Biochemist: What is the starting design, and how does it sit on the target?

The target is a putative nickel-responsive regulator from the Terrabacteria group: MALERFGVSMDGELLARFDELVQRQGFPNRSEALRDLVRSALVAADWLDDAAQVLGIISLVYDHHQRDLVQQLLALQHDSGAEVICTTHVHLDHRYCLEVLLARGQAADVRQLAQRLHALRGIARGELSMSPVSASGSHRRRADEEPATAHTHAHQHS

The starting design is a 68-residue minibinder: SSSRGTKMKNSDDIIVEIIFFSDDGENRFSIYVYIRDGDKWKLIALFFRFPFKLPEDDDDPKVDIRIR

Backbone model:
Amino acid sequence: MALERFGVSMDGELLARFDELVQRQGFPNRSEALRDLVRSALVAADWLDDAAQVLGIISLVYDHHQRDLVQQLLALQHDSGAEVICTTHVHLDHRYCLEVLLARGQAADVRQLAQRLHALRGIARGELSMSPVSASGSHRRRADEEPATAHTHAHQHS
Amino acid sequence: SSSRGTKMKNSDDIIVEIIFFSDDGENRFSIYVYIRDGDKWKLIALFFRFPFKLPEDDDDPKVDIRIR
Repeated sequence: MALERFGVSMDGELLARFDELVQRQGFPNRSEALRDLVRSALVAADWLDDAAQVLGIISLVYDHHQRDLVQQLLALQHDSGAEVICTTHVHLDHRYCLEVLLARGQAADVRQLAQRLHALRGIARGELSMSPVSASGSHRRRADEEPATAHTHAHQHS
Repeated sequence: SSSRGTKMKNSDDIIVEIIFFSDDGENRFSIYVYIRDGDKWKLIALFFRFPFKLPEDDDDPKVDIRIR
């Protein structure tokens, strides 16, 4: 696929913030970061084909006292055409939990899963973010090491 | 000024990092996910600034991460 070139001008403050994002997210350069942002924006604007492969992050804030809600969440995940590969559960307070699902599959399937989850009774807030998955020269290879970005600040406790 | 904490869990193909911020008396978090892409990790940033209240006076937010 041939690459096209174009120029972009930004004010210095915006560019500095963009460069911080590029570094924090581990992109090798501005061009790679920009391409990823553009792909994500096109998904958000529904410009991608429903069959496009995506990686989605579905968040739910819900009342954990709501009866049967957790079982309904699990049932929808199992019945989905999207593959839920990771869940993160955060206890926010006495009443509310945050559940974050990482799902992959076709954009239509991921969107449908998010819509169904967000429509359940007891969901106080829901969000979906999707990013297209690039098939750039896939290589099966074990990770030599995990990113060295894991860090802990010892001042978590008061 | 602000304090920052991190919760992290990983597998062969996935790393999940949750960054907690305490700033001006507000607690917020962001979630970052890294996915294996060949011999590199691809970062997918989810910035989710959600206020939360810590349970009682002695704990970090309780987080449970499950990778399938």

Structural biologist: Binder residues 62 to 68 pair through their backbone with the target's strand from I85 to H91. Nonpolar binder side chains, including I31, L46 and F48, cover the target's sheet around I57, L98 and V100. All structures and binding effects here are computed, with none measured.

Biochemist: Each trial is compared with the best design to that point, the parent. What does R4H/W41M/K53R/D64Y do?

Structural biologist: Binder R4 and W41 have no stable contacts, K53 grazes target L92 and D93, and D64 pairs with target H89. The variant is a poorer predicted binder. Its placement is too uncertain to suggest why.

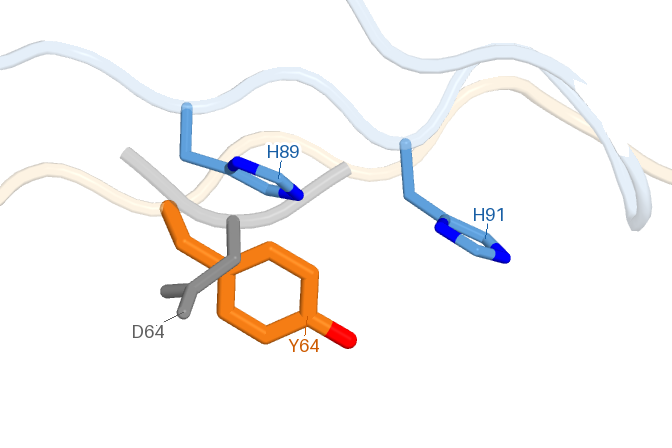
D64Y near target H89 and H91, with old side chains gray, new ones orange and target residues blue. These views use one predicted model apiece and draw its polar contacts as dashes; the text follows the consensus of the predictions, so the two can differ.

Biochemist: And R4N/F20T/R68M?

Structural biologist: Binder R4 and F20 lack steady partners, while R68 hydrogen-bonds to target Q77 and pairs with I85. The modelled interaction gets weaker. No reliable complex emerges, so the cause stays open.

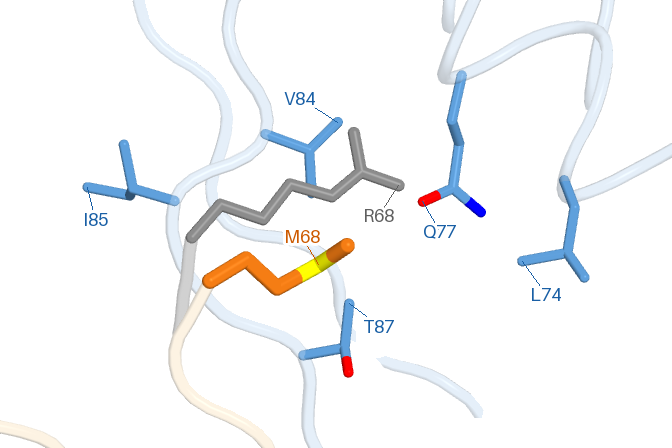
R68M near target Q77, V84 and I85.

Biochemist: What about F20L alone?

Structural biologist: That phenylalanine, in the binder's second strand, has no lasting hold on the target. The mutation is expected to enhance affinity and joins the parent. Leucine makes no steady contact either, but binder A45 and L46 now reach target S129, and F52 reaches D93. Perhaps the smaller side chain lets the binder's sheet settle differently.

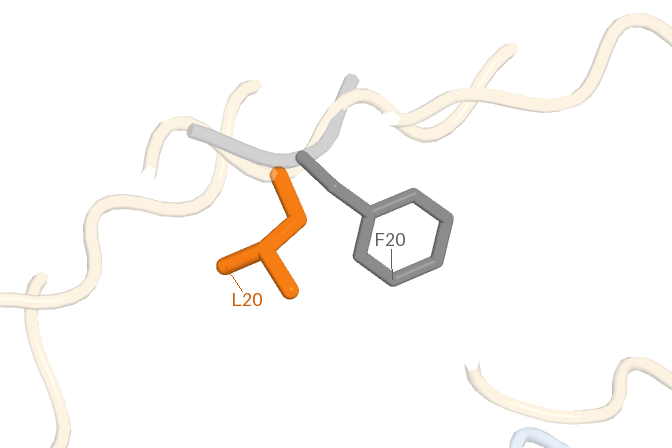
F20L, with no target residue close enough to draw.

Biochemist: How does V16Y/I18M/A45S/I65L fare?

Structural biologist: Binder V16 brushes target T88, I18 and I65 rest against it, and A45 has a backbone hydrogen bond to S129. The set is computed to be unfavorable. The placement is unreliable, though losing several beta-branched residues, which suit strands, might contribute.

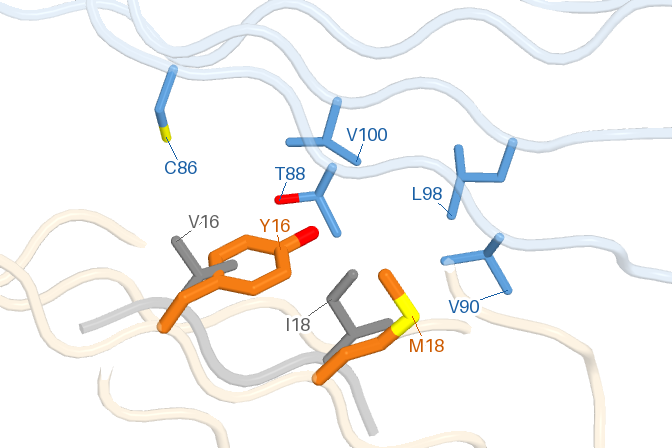
I18M and V16Y near target T88, V90 and V100.

Biochemist: What happens with D60P?

Structural biologist: D60 lies in a binder loop, without a regular partner. Predicted affinity hardly changes, so the parent stays. The binder repositions, but proline finds no partner either.

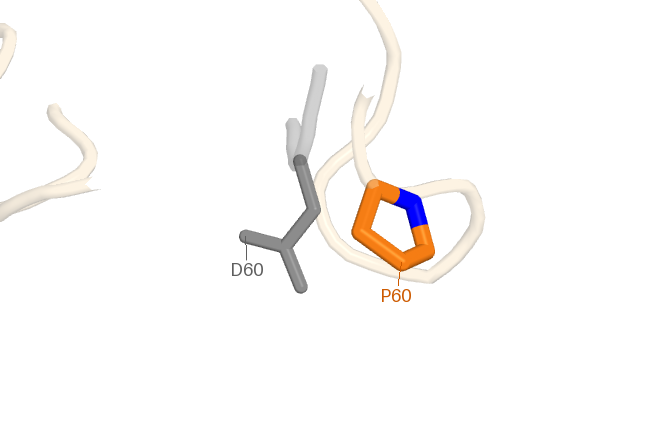
D60P, with no target residue within drawing range.

Biochemist: And P61L/I65T?

Structural biologist: Binder P61 leans on target V90, and I65 on T88. The modelled interaction gets stronger, and both mutations carry forward. L61 still meets V90, T65 adds a hydrogen bond to T88, and binder F52 gains target Y96. Threonine keeps a strand-friendly branched shape while offering a hydroxyl to a polar neighbor, a plausible benefit that cannot be separated from P61L.

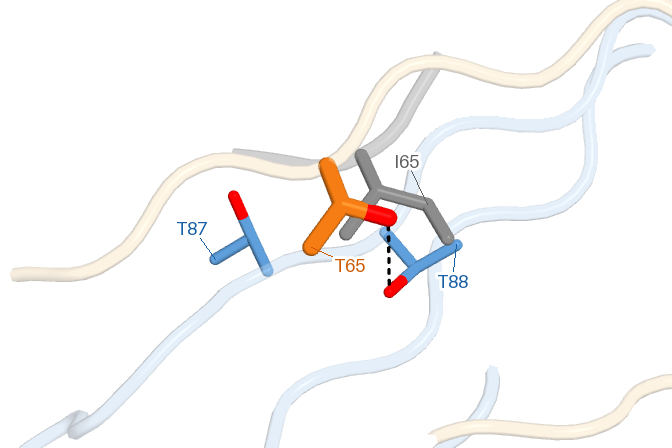
I65T beside target T87 and T88.

Biochemist: What comes of I44L/R49N/R68N?

Structural biologist: Binder I44 touches target L55, I57 and S131, R49 skims R125, and R68 engages Q77, V84 and I85. This is a much poorer predicted binder. Without a trustworthy structure, no single mutation can be blamed.

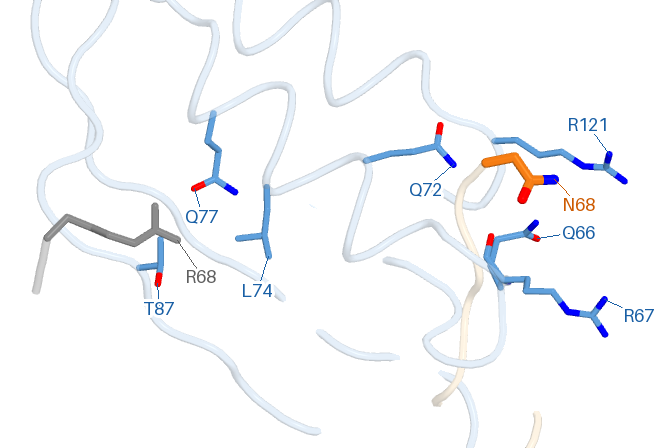
R68N with target residues including L74, Q77 and T87.

Biochemist: How about F48I/D64E?

Structural biologist: Binder F48 spans target V61, L98, R125 and E127, and D64 pairs with H89. The change is expected to reduce affinity sharply. E64 keeps the pairing, but I48 loses V61 and L98, while binder F50 and F52 also give up some contacts. Isoleucine probably cannot fill the space the ring covers.

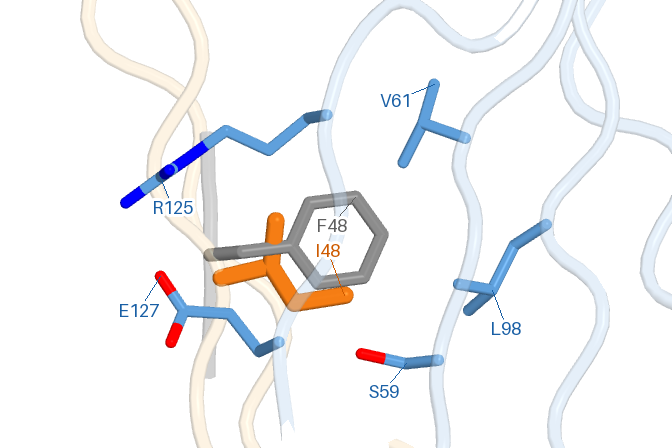
F48I among target S59, V61, L98, R125 and E127.

Biochemist: And D64E/R68N?

Structural biologist: Binder D64 pairs with target H89, and R68 holds Q77, V84 and I85. Predicted binding is about level, leaving the parent in place. Both backbone pairings survive, and N68 trades the Q77 hydrogen bond for one to the backbone of V84. Tolerance of D64E here points to F48I as the previous trial's problem.

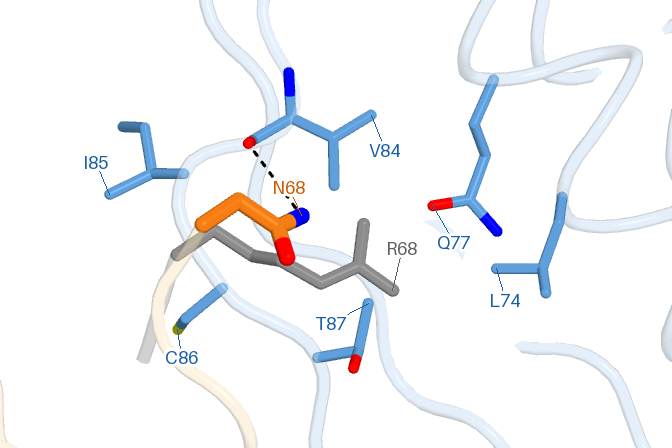
R68N near target Q77, V84 and I85.

Biochemist: What does I18H/K40N/L46Q/T65E do?

Structural biologist: Binder I18 lightly touches target T88, V90, L98 and V100, and K40 grazes Q25. L46 lies against I57, S59, E127 and S129, while T65 bonds to T88. The modelled interaction gets far weaker. No dependable arrangement results, but burying polar groups at 18 and 46 could be costly, since they must shed water.

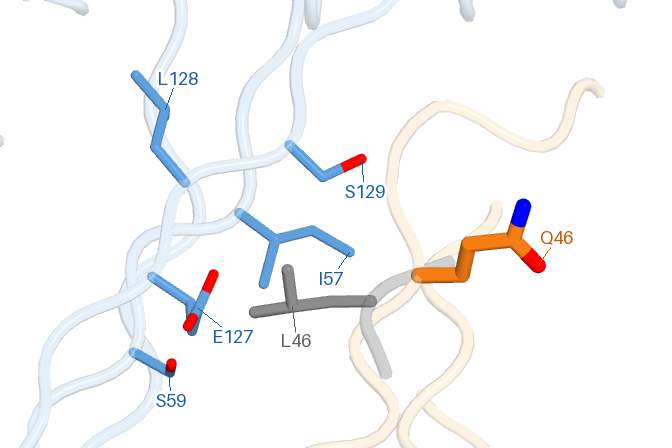
L46Q near target I57, S59, E127 and S129.

Biochemist: And G5V/E26R/K53E?

Structural biologist: Binder G5 and E26 have no settled contacts, and K53 only brushes target D93. The effect is computed to be roughly neutral, and the parent stands. The binder moves, yet these positions stay peripheral, which may explain why reversing charges matters so little.

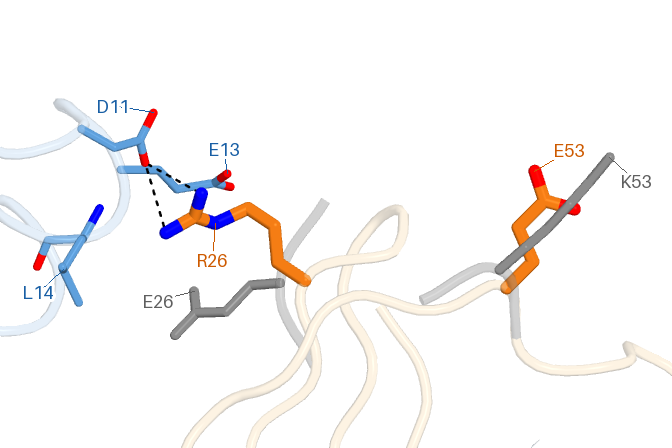
E26R and K53E, with target D11, E13 and L14.

Biochemist: What about R66K?

Structural biologist: Binder R66 pairs with target T87. Expected affinity is essentially unchanged, so the mutation is set aside. Some contacts elsewhere rearrange, but lysine preserves the charge and the backbone bond, presumably enough here.

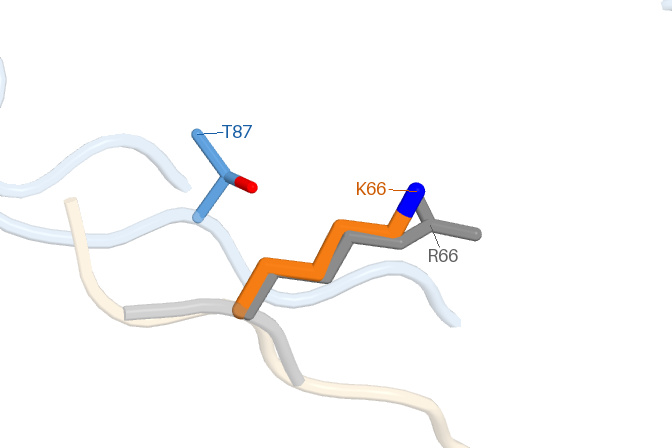
R66K beside target T87.

Biochemist: How does N10V/F21E/V33A fare?

Structural biologist: Binder N10 skims target T88, F21 has no steady partner, and V33 contacts I57 and L102. The variant is a better predicted binder and becomes the parent. V10 meets C86, A33 retains only I57, and E21 stays unengaged. As the binder resettles, its M8 reaches target T88 and its I31 reaches I57. Added nonpolar contact may help, though no mutation is tested alone.

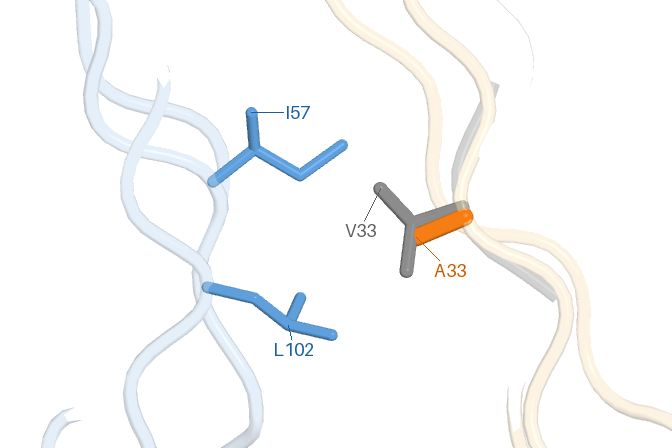
V33A near target I57 and L102.

Biochemist: And K42L/F50Y/D64L?

Structural biologist: Binder K42 hydrogen-bonds to the backbone of target P132, F50 nestles among V61, Y96, A124 and R125, and D64 pairs with H89. The combination is computed to be strongly unfavorable. L42 swaps its bond for contact with V133, L64 keeps pairing, and Y50 retains only V61. Tyrosine's hydroxyl may fit that pocket badly, although the other mutations could contribute.

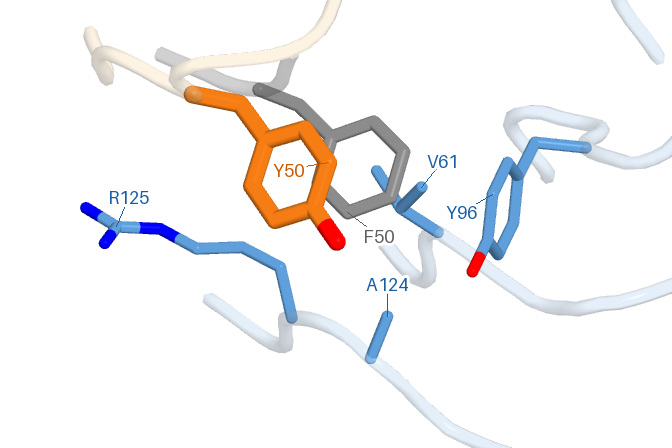
F50Y with target V61, Y96, A124 and R125.

Biochemist: What happens with F29I/D64E/R66K/R68N?

Structural biologist: Binder F29 rests on target L92 and L98, D64 and R66 pair with H89 and T87, and R68 engages Q77, V84 and I85. Together they are expected to enhance affinity, and all are kept. The pairings persist, with N68 again bonding to V84 in place of Q77. I29 makes only light contact, while binder L20 reaches target L92 and the K53 backbone bonds to D93. Since the other mutations look neutral in earlier trials, F29I may be making useful room, but it is never isolated.

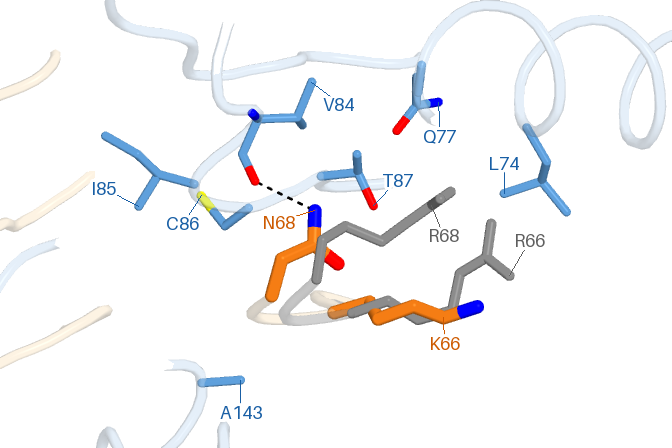
R68N and R66K near target V84, I85 and T87.

Biochemist: And I35F/I44L/D60P?

Structural biologist: Binder I35 touches target L55, I44 touches L55, I57 and S131, and D60 has no steady contact. The modelled interaction strengthens, giving a new parent. F35 extends to V133, L44 adds G56, S129 and M130, and P60 remains unengaged. With the binder reseated, its D37 meets target V133 and S134. Fuller coverage of this patch is the likely reason. With I44L and R68N both accommodated, R49N becomes the suspect in their earlier trial together.

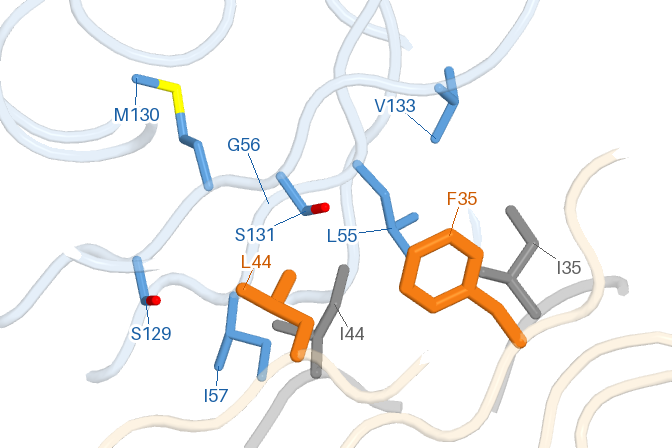
I44L and I35F near target L55, I57, M130 and V133.

Biochemist: What about D12A?

Structural biologist: D12 sits in a binder loop with no consistent target contact. Predicted affinity holds steady, and the parent is retained. Alanine is equally uninvolved, as far as the contacts show.

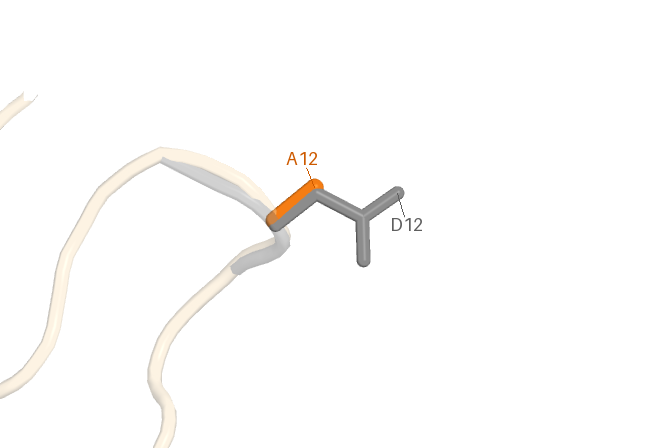
D12A, with no target residue near enough to show.

Biochemist: Which design is best overall?

Structural biologist: The one combining N10V/F20L/F21E/F29I/V33A/I35F/I44L/D60P/P61L/D64E/I65T/R66K/R68N. It is a far better predicted binder than the start, with a confidently modelled interface.

Its sequence is: SSSRGTKMKVSDDIIVEIILESDDGENRISIYAYFRDGDKWKLLALFFRFPFKLPEDDDPLKVETKIN

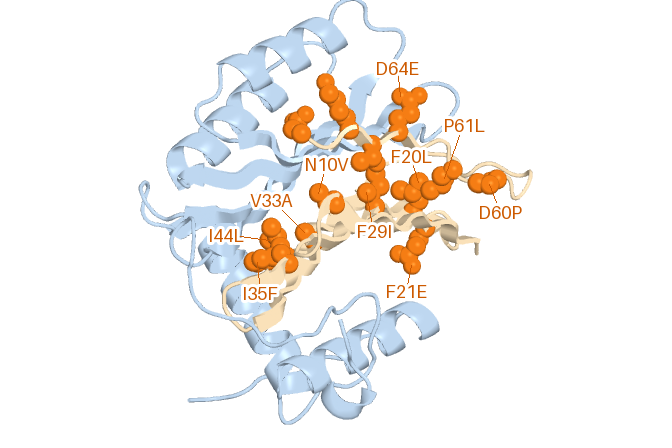
The final complex, target pale blue and binder pale orange, with side chains that differ from the start as orange spheres.

Biochemist: So what does this target want from a binder?

Structural biologist: The predictions favor a strand paired with target I85 to H91. Binder positions 64, 66 and 68 bond through the backbone and accept the polar replacements kept here, while threonine at 65 suits target T88.

Across the sheet, they favor nonpolar side chains: binder I18 and I31 over target V100, F35 and L44 around L55, L46 against I57, and phenylalanines at 48 and 50 near V61 and R125. Bigger is not always better, since the favored designs have smaller residues at 20, 29 and 33. Binder loop positions 12 and 60 seem to matter little.

The predictions argue against shrinking F48 and, less certainly because other mutations come along, against tyrosine at 50, asparagine at 49 and polar residues at 18 and 46.